# Nanobody design against a YciI family protein

Target, a YciI family protein from Phyllobacteriaceae: MPKWADYVKESRERGSLAAEYFIVRSRPSAPPEKLKEVLPRHLDYQLKLQDAHKLVFAGPLSDESLEEMLGEGMMVYRATSEKEARALADADPMHAEGARSYTMRRWLINEGHIPNALRPLLDR

Starting nanobody (both chains numbered sequentially): QVQLVESGGGLVQPGGSLRLSCAASGFTVSDTPMAWFRQAPGKEREGVSWLFSSDDFTTYVDSVKDRFTISRHNANNTVYLQMNMLKPEDTAIYYCAAAADSSDRRRTRPSYYWGQGTQVTVSS

Computed backbone of the complex, before any changes:
């Protein structure tokens, strides 16, 4: 199995976009009352991260049937290191106050339309 | 070898102030996400304040917002927590934390290096 860093290098050598991000998948780990209590602080945190250009995307995920929302959300972080990305997830009030737990993985974007957060507004 | 040494705790009256210091060695604080955590008797350790490395972005748990300020002084490799308008609810052992890479390749949770802690007691 190749190391992640080697795979990124090969992608760049092939001329892929090779843009590196972190995916955080977050699930409830407390009763709904706790989630409701923490939610305003979480939303404020998301706005702070967005303004600091650290949050690329955030939103809920459906379940695999595509028909239900079971509480899972996903965030995509822009961070300079794994340490930075984990600290960003840890500082989220939902995680810091025990309302949710999360997992993290790297995401290498090789193809696609560039999101507004990555695209300069110079070429309207 | 990474070391974190907290100091500046003590007994203080409600409404008072304390400044905690965390002297770091074995790494550079300006390159590492730093945090303060606290643990009150009978409670789980909780995050209080975070200072991120790339742009000095800071965030705080809501209960200390506008009362506590995290900062660093790079020349002496030290992180501070200025605590103003202290309340009895702030009574806890305060720990300095530095984000670390996990030695566990699974990387399911973040790792921190921890100091030994410094006691803060707010009592009349």

All structures and outcomes were predicted by computation, and none was measured experimentally.

## Trial 1: R107→Y

R107→Y in CDR3 ranked about level with the starting design. The arginine had only grazed target R86, and the tyrosine found no steady partner, suggesting that the position contributed little in this pose. The change was not kept.

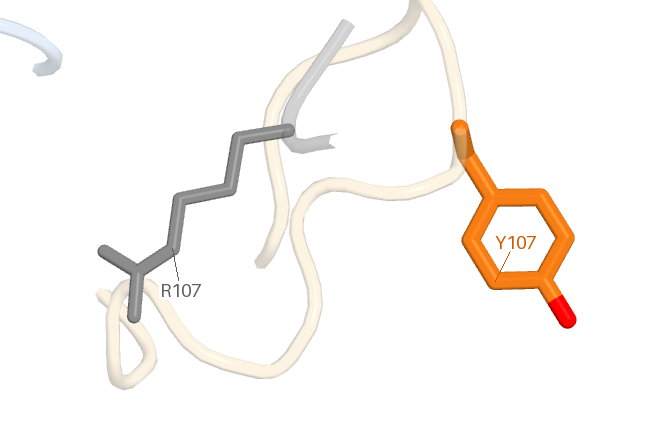
R107→Y with the old binder overlaid on the new pose; close-ups show old side chains in gray, new ones in orange and any nearby target residues in blue. Throughout, dashed lines are the polar contacts of just the one model drawn; only those that persist from model to model count as bonds in the text.

## Trial 2: R107→K

R107→K also left the prediction essentially unchanged. Lysine preserved the positive charge but made no lasting target contact, so the starting design remained the current lead.

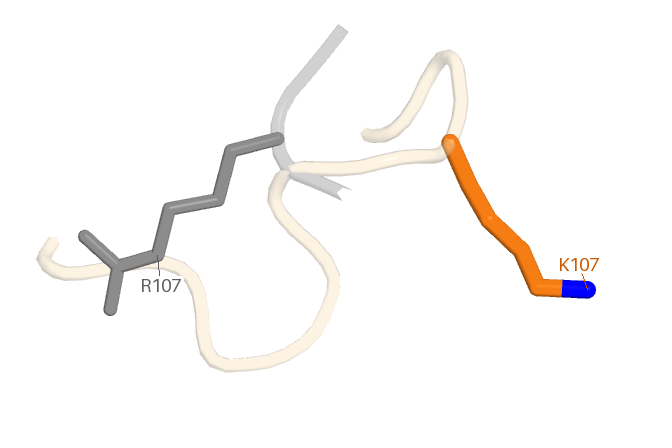
R107→K with the old binder overlaid on the new pose and no target residue close enough to draw.

## Trial 3: P33→G + F57→P

With P33→G + F57→P, the nanobody was predicted to bind far more weakly. P33 in CDR1 had rested against target K83, E84 and A87, and F57 in CDR2 against K48, L49, A52 and K54. The variant could not be placed reliably. Both changes removed nonpolar surface and altered backbone flexibility, so either could have been responsible.

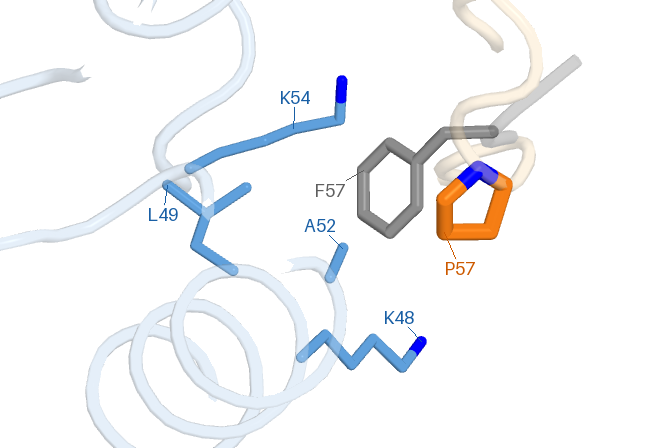
F57→P overlaid on the earlier design's pose, with target K48, L49, A52 and K54.

## Trial 4: T59→S

T59→S in CDR2 was computed to be unfavorable. Threonine had packed against target Y45, and serine lacks its methyl group. That loss may have mattered, but the variant's pose was too uncertain to tell.

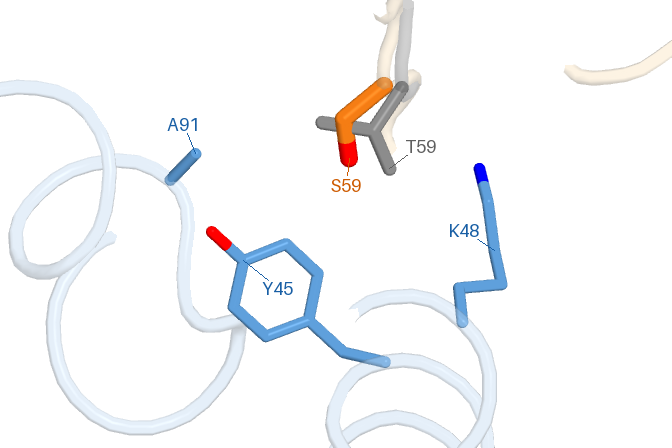
T59→S with target Y45, K48 and A91.

## Trial 5: F52→I + F57→V

F52→I + F57→V came out behind in the prediction, with no dependable pose. In CDR2, F52 had covered target E84, A87 and L88, while F57 lay on the patch around L49. Smaller, branched side chains probably could not replace the broad rings, although the two effects were not separated.

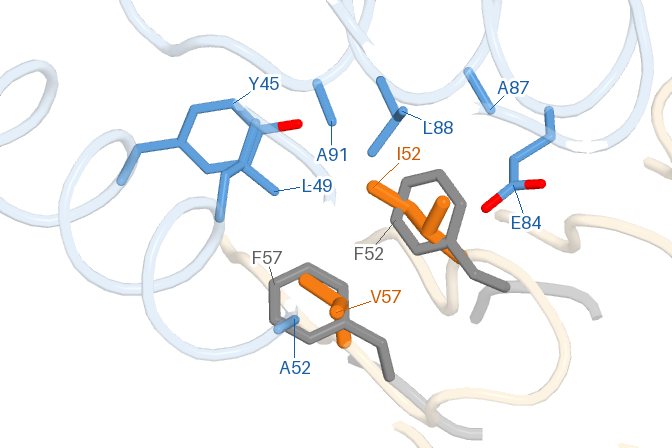
F52→I + F57→V with target Y45, L49, A52, E84, A87, L88 and A91.

## Trial 6: Y112→R

The Y112→R variant was expected to be a weaker binder. This CDR3 tyrosine had packed on target D90 and hydrogen-bonded to it. Arginine could in principle pair with that aspartate, but no trustworthy pose emerged to support the idea.

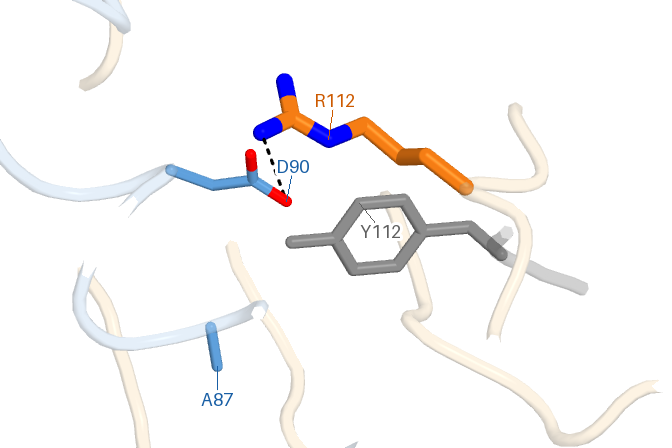
Y112→R with target A87 and D90.

## Trial 7: S54→D

S54→D in CDR2 ranked better and became the current lead. Serine had hydrogen-bonded to target K54 and E84. Aspartate instead bonded to both the side chain and backbone of target T80, packed against T80 and E84, and made a backbone hydrogen bond with E84. Binder S53 gained a backbone bond to E84 too, while binder D101 lost its packing on target K83. The richer network apparently outweighed placing a negative charge beside E84.

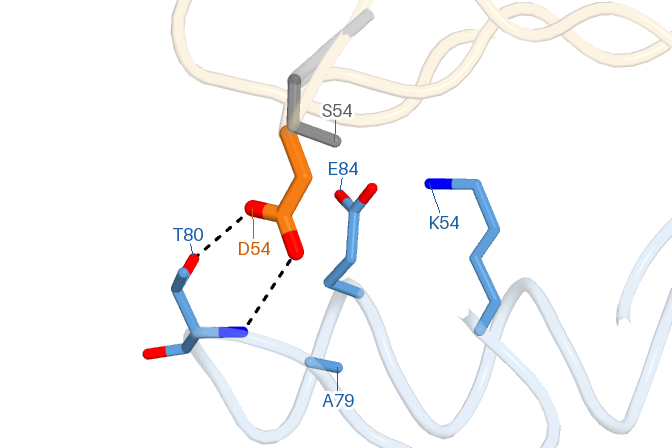
S54→D with target K54, A79, T80 and E84.

## Trial 8: F57→W + R105→T

F57→W + R105→T was predicted to bind more tightly, and both changes were carried forward. Tryptophan retained the contacts with target K48, L49, A52 and K54 and also reached L88, whereas CDR3 position 105 had no steady contact before or after. The pose shifted, costing binder T59 its packing on target Y45 and binder Y112 its bond to target D90. The larger ring was a plausible source of the gain, but it was not tested alone.

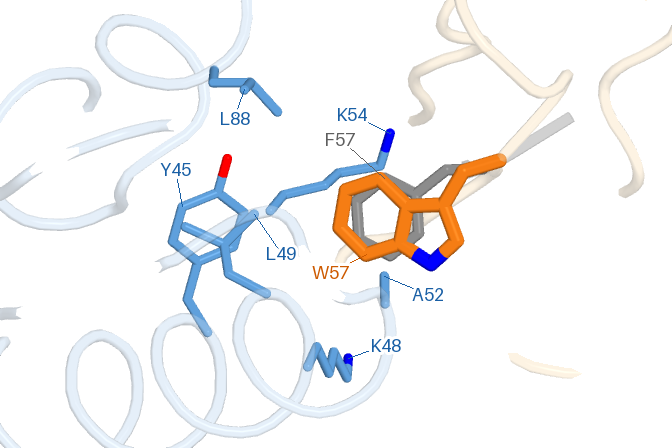
F57→W with target Y45, K48, L49, A52, K54 and L88.

## Trial 9: A100→D

A100→D in CDR3 came out far ahead in the prediction, giving a new current lead. Both alanine and aspartate merely brushed target K83, and the only added contact was binder P110 against target H95. This did little to explain so large a gain, which may have reflected loop shape or longer-range attraction to the lysine.

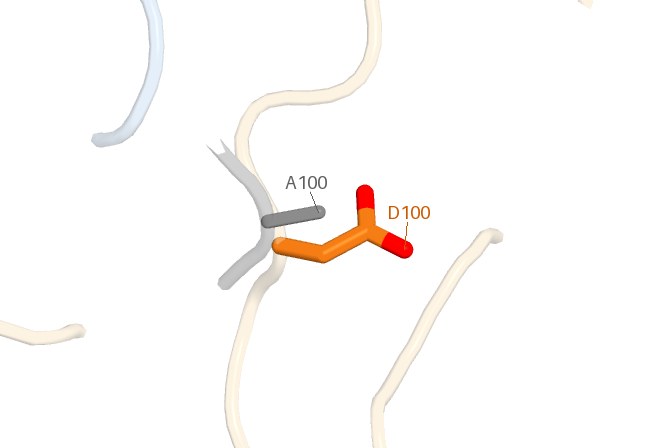
A100→D, with no target residue close enough to draw.

## Trial 10: D101→Y

D101→Y in CDR3 was computed to be strongly unfavorable. Aspartate packed against target K83 in the current lead, and so did tyrosine, leaving the contacts uninformative. Lost negative charge near the lysine or added bulk in the loop might have been the cause.

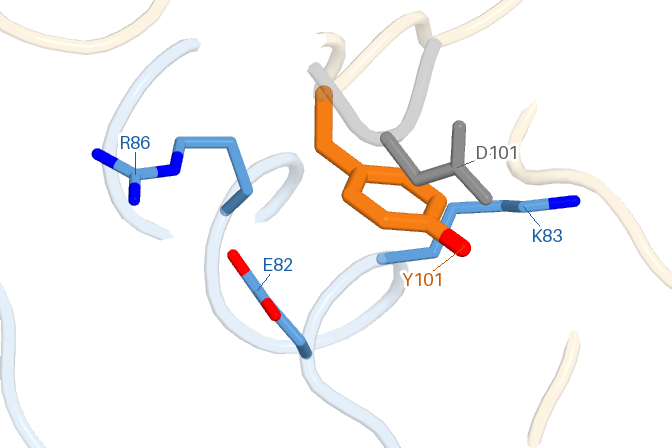
D101→Y with target E82, K83 and R86.

## Trial 11: R107→Y + P110→G

R107→Y + P110→G ranked worse. In the current lead, binder R107 had become well engaged, forming a salt bridge with target D90, packing on R86 and Y102, and pairing backbones with Y102. Tyrosine only skimmed R86. Glycine exchanged the proline's packing on target D90, H95 and A96 for a backbone bond to D90, and new bonds from binder R109 and Y112 evidently did not compensate. Either change could have hurt, since the neutral result for R107→Y came from an earlier pose.

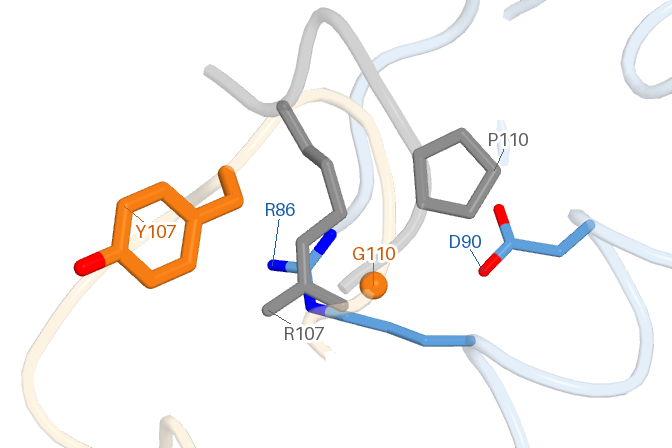
R107→Y + P110→G with target R86 and D90, the old binder overlaid on the new pose.

## Trial 12: D54→G + R106→L

D54→G + R106→L was expected to give a weaker binder. Glycine gave up the network with target T80 and E84, and binder P33, F52 and S53 also lost contacts with E84. In CDR3, R106 had lain across target R27, S101, Y102 and T103, hydrogen-bonding to S101, whereas leucine kept only the packing on Y102 and T103. Losses at both sites likely outweighed a new salt bridge between binder D101 and target K83.

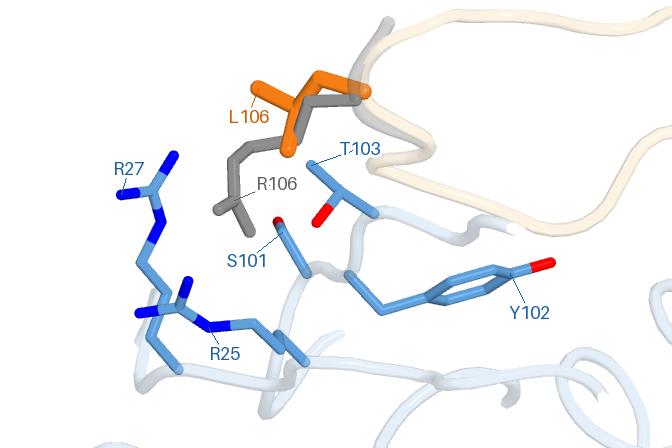
R106→L with target R25, R27, S101, Y102 and T103.

## Trial 13: D55→N

After D55→N in CDR2, predicted binding was weaker. The salt bridge with target K54 became an ordinary hydrogen bond. Because the two side chains are nearly the same shape, the result pointed to the value of the negative charge.

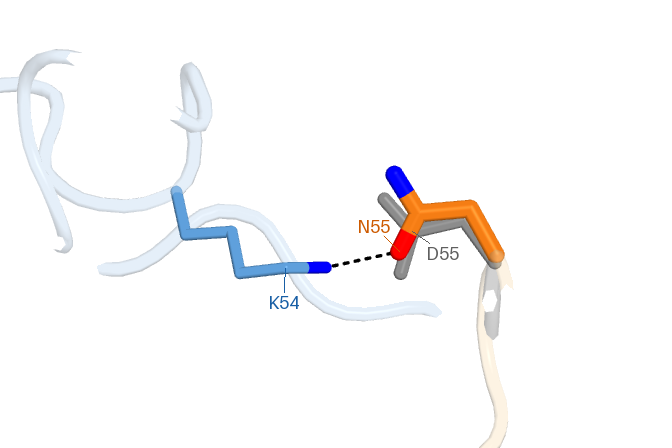
D55→N with target K54.

## Trial 14: T59→E

T59→E fell far behind in the prediction. Threonine only lightly touched target K48 in the current lead, and although glutamate might have paired with that lysine, the variant had no reliable pose. The contacts did not explain why both serine and glutamate fared poorly here; threonine's branched shape may have supported the binder's own structure.

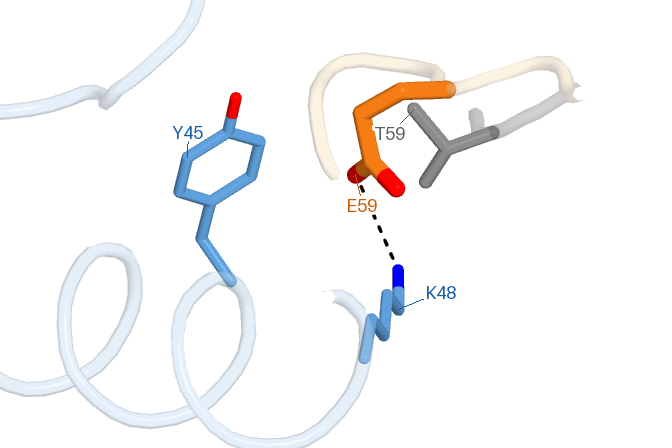
T59→E with target Y45 and K48.

## Trial 15: W57→F + D101→N

W57→F + D101→N ranked below the current lead. Phenylalanine touched the same target residues as tryptophan, while asparagine replaced packing on target K83 with a hydrogen bond to its backbone. Binder S102 and R107 added contacts with target R86 and D90, respectively. The smaller ring, the lost charge or both may have accounted for the decline.

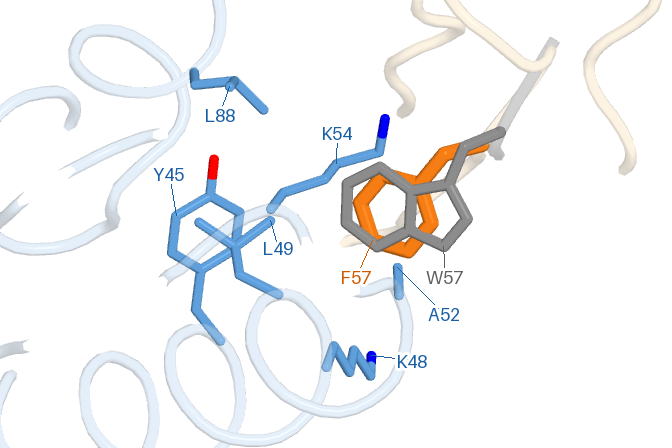
W57→F with target Y45, K48, L49, A52, K54 and L88.

## Trial 16: F52→M

The F52→M variant was expected to be a much weaker binder. Methionine still reached target A87 and L88 but no longer covered E84. Farther away, binder Y60 lost its backbone bond to target K48, binder R107 its salt bridge with target D90, and binder P110 its packing on target H95. The rigid ring therefore seemed to help seat the whole interface.

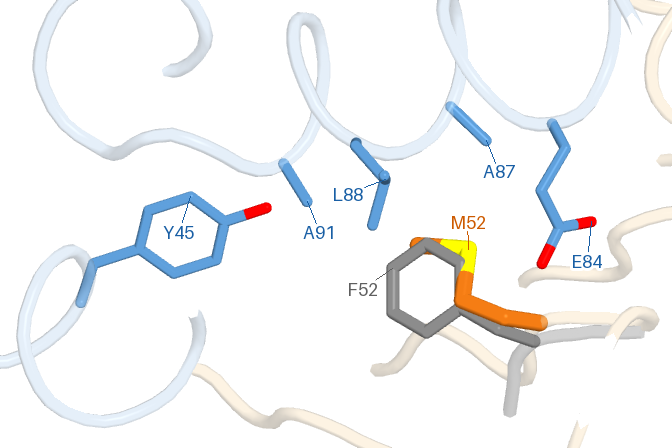
F52→M with target Y45, E84, A87, L88 and A91.

## Trial 17: W50→L

W50→L in CDR2 ranked far worse. Tryptophan had packed on target A91, which leucine scarcely reached, and the bond from binder Y60 to target K48 disappeared. A large ring was probably needed to fill the space over so small a residue.

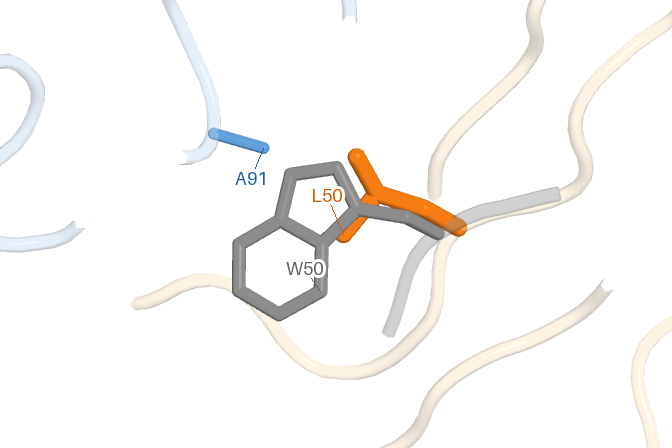
W50→L with target A91.

## Trial 18: W57→V + P110→M

W57→V + P110→M was computed to be highly unfavorable, and its pose could not be established. The changes removed the ring covering target K48, L49, A52 and K54 and the proline lying on D90, H95 and A96. Neither was isolated, but every variant lacking an aromatic at binder position 57, or proline at 110, had ranked worse.

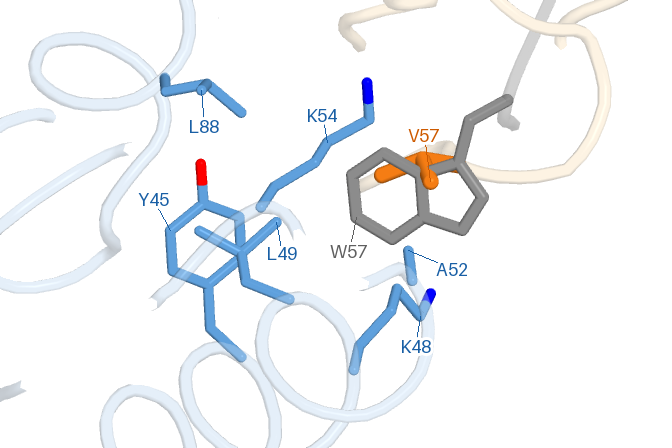
W57→V with target Y45, K48, L49, A52, K54 and L88.

## Final design

The best design came from trial 9 and carried S54→D + F57→W + A100→D + R105→T. It ranked far better than the start, and its interface was predicted with confidence.

Final sequence: QVQLVESGGGLVQPGGSLRLSCAASGFTVSDTPMAWFRQAPGKEREGVSWLFSDDDWTTYVDSVKDRFTISRHNANNTVYLQMNMLKPEDTAIYYCAAADDSSDTRRTRPSYYWGQGTQVTVSS

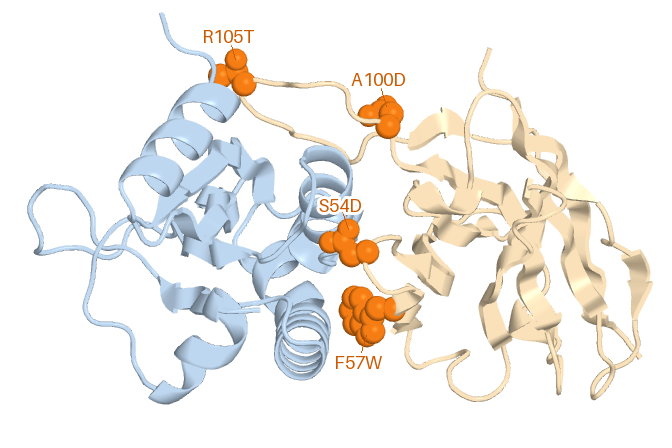
The final complex, with the target in pale blue, the binder in pale orange and side chains differing from the start as orange spheres.

## What the predictions favored

The predictions favored aromatic CDR2 side chains against the target's helices: binder W50 on A91, F52 on E84, A87 and L88, and W57 on K48, L49, A52 and K54. Short acidic residues suited the surroundings, with binder D54 hydrogen-bonding to target T80 and D55 pairing with target K54. Aspartates were also preferred at binder positions 100 and 101, near target K83, for less evident reasons.

Binder R106 and R107 combined packing with polar bonds along target S101 to T103 and at D90. Binder P33 lay on target K83, E84 and A87, and P110 on D90, H95 and A96. Support for these four residues in the modelled interface came from their contacts and from paired changes only.

The computed outcomes argued against replacing the aromatics with aliphatic residues, neutralizing binder D55, putting a bulky ring at 101, or disturbing T59 despite its sparse contacts. They also cautioned against adding a charge merely because an opposite one lay nearby on the target, as with Y112→R and T59→E.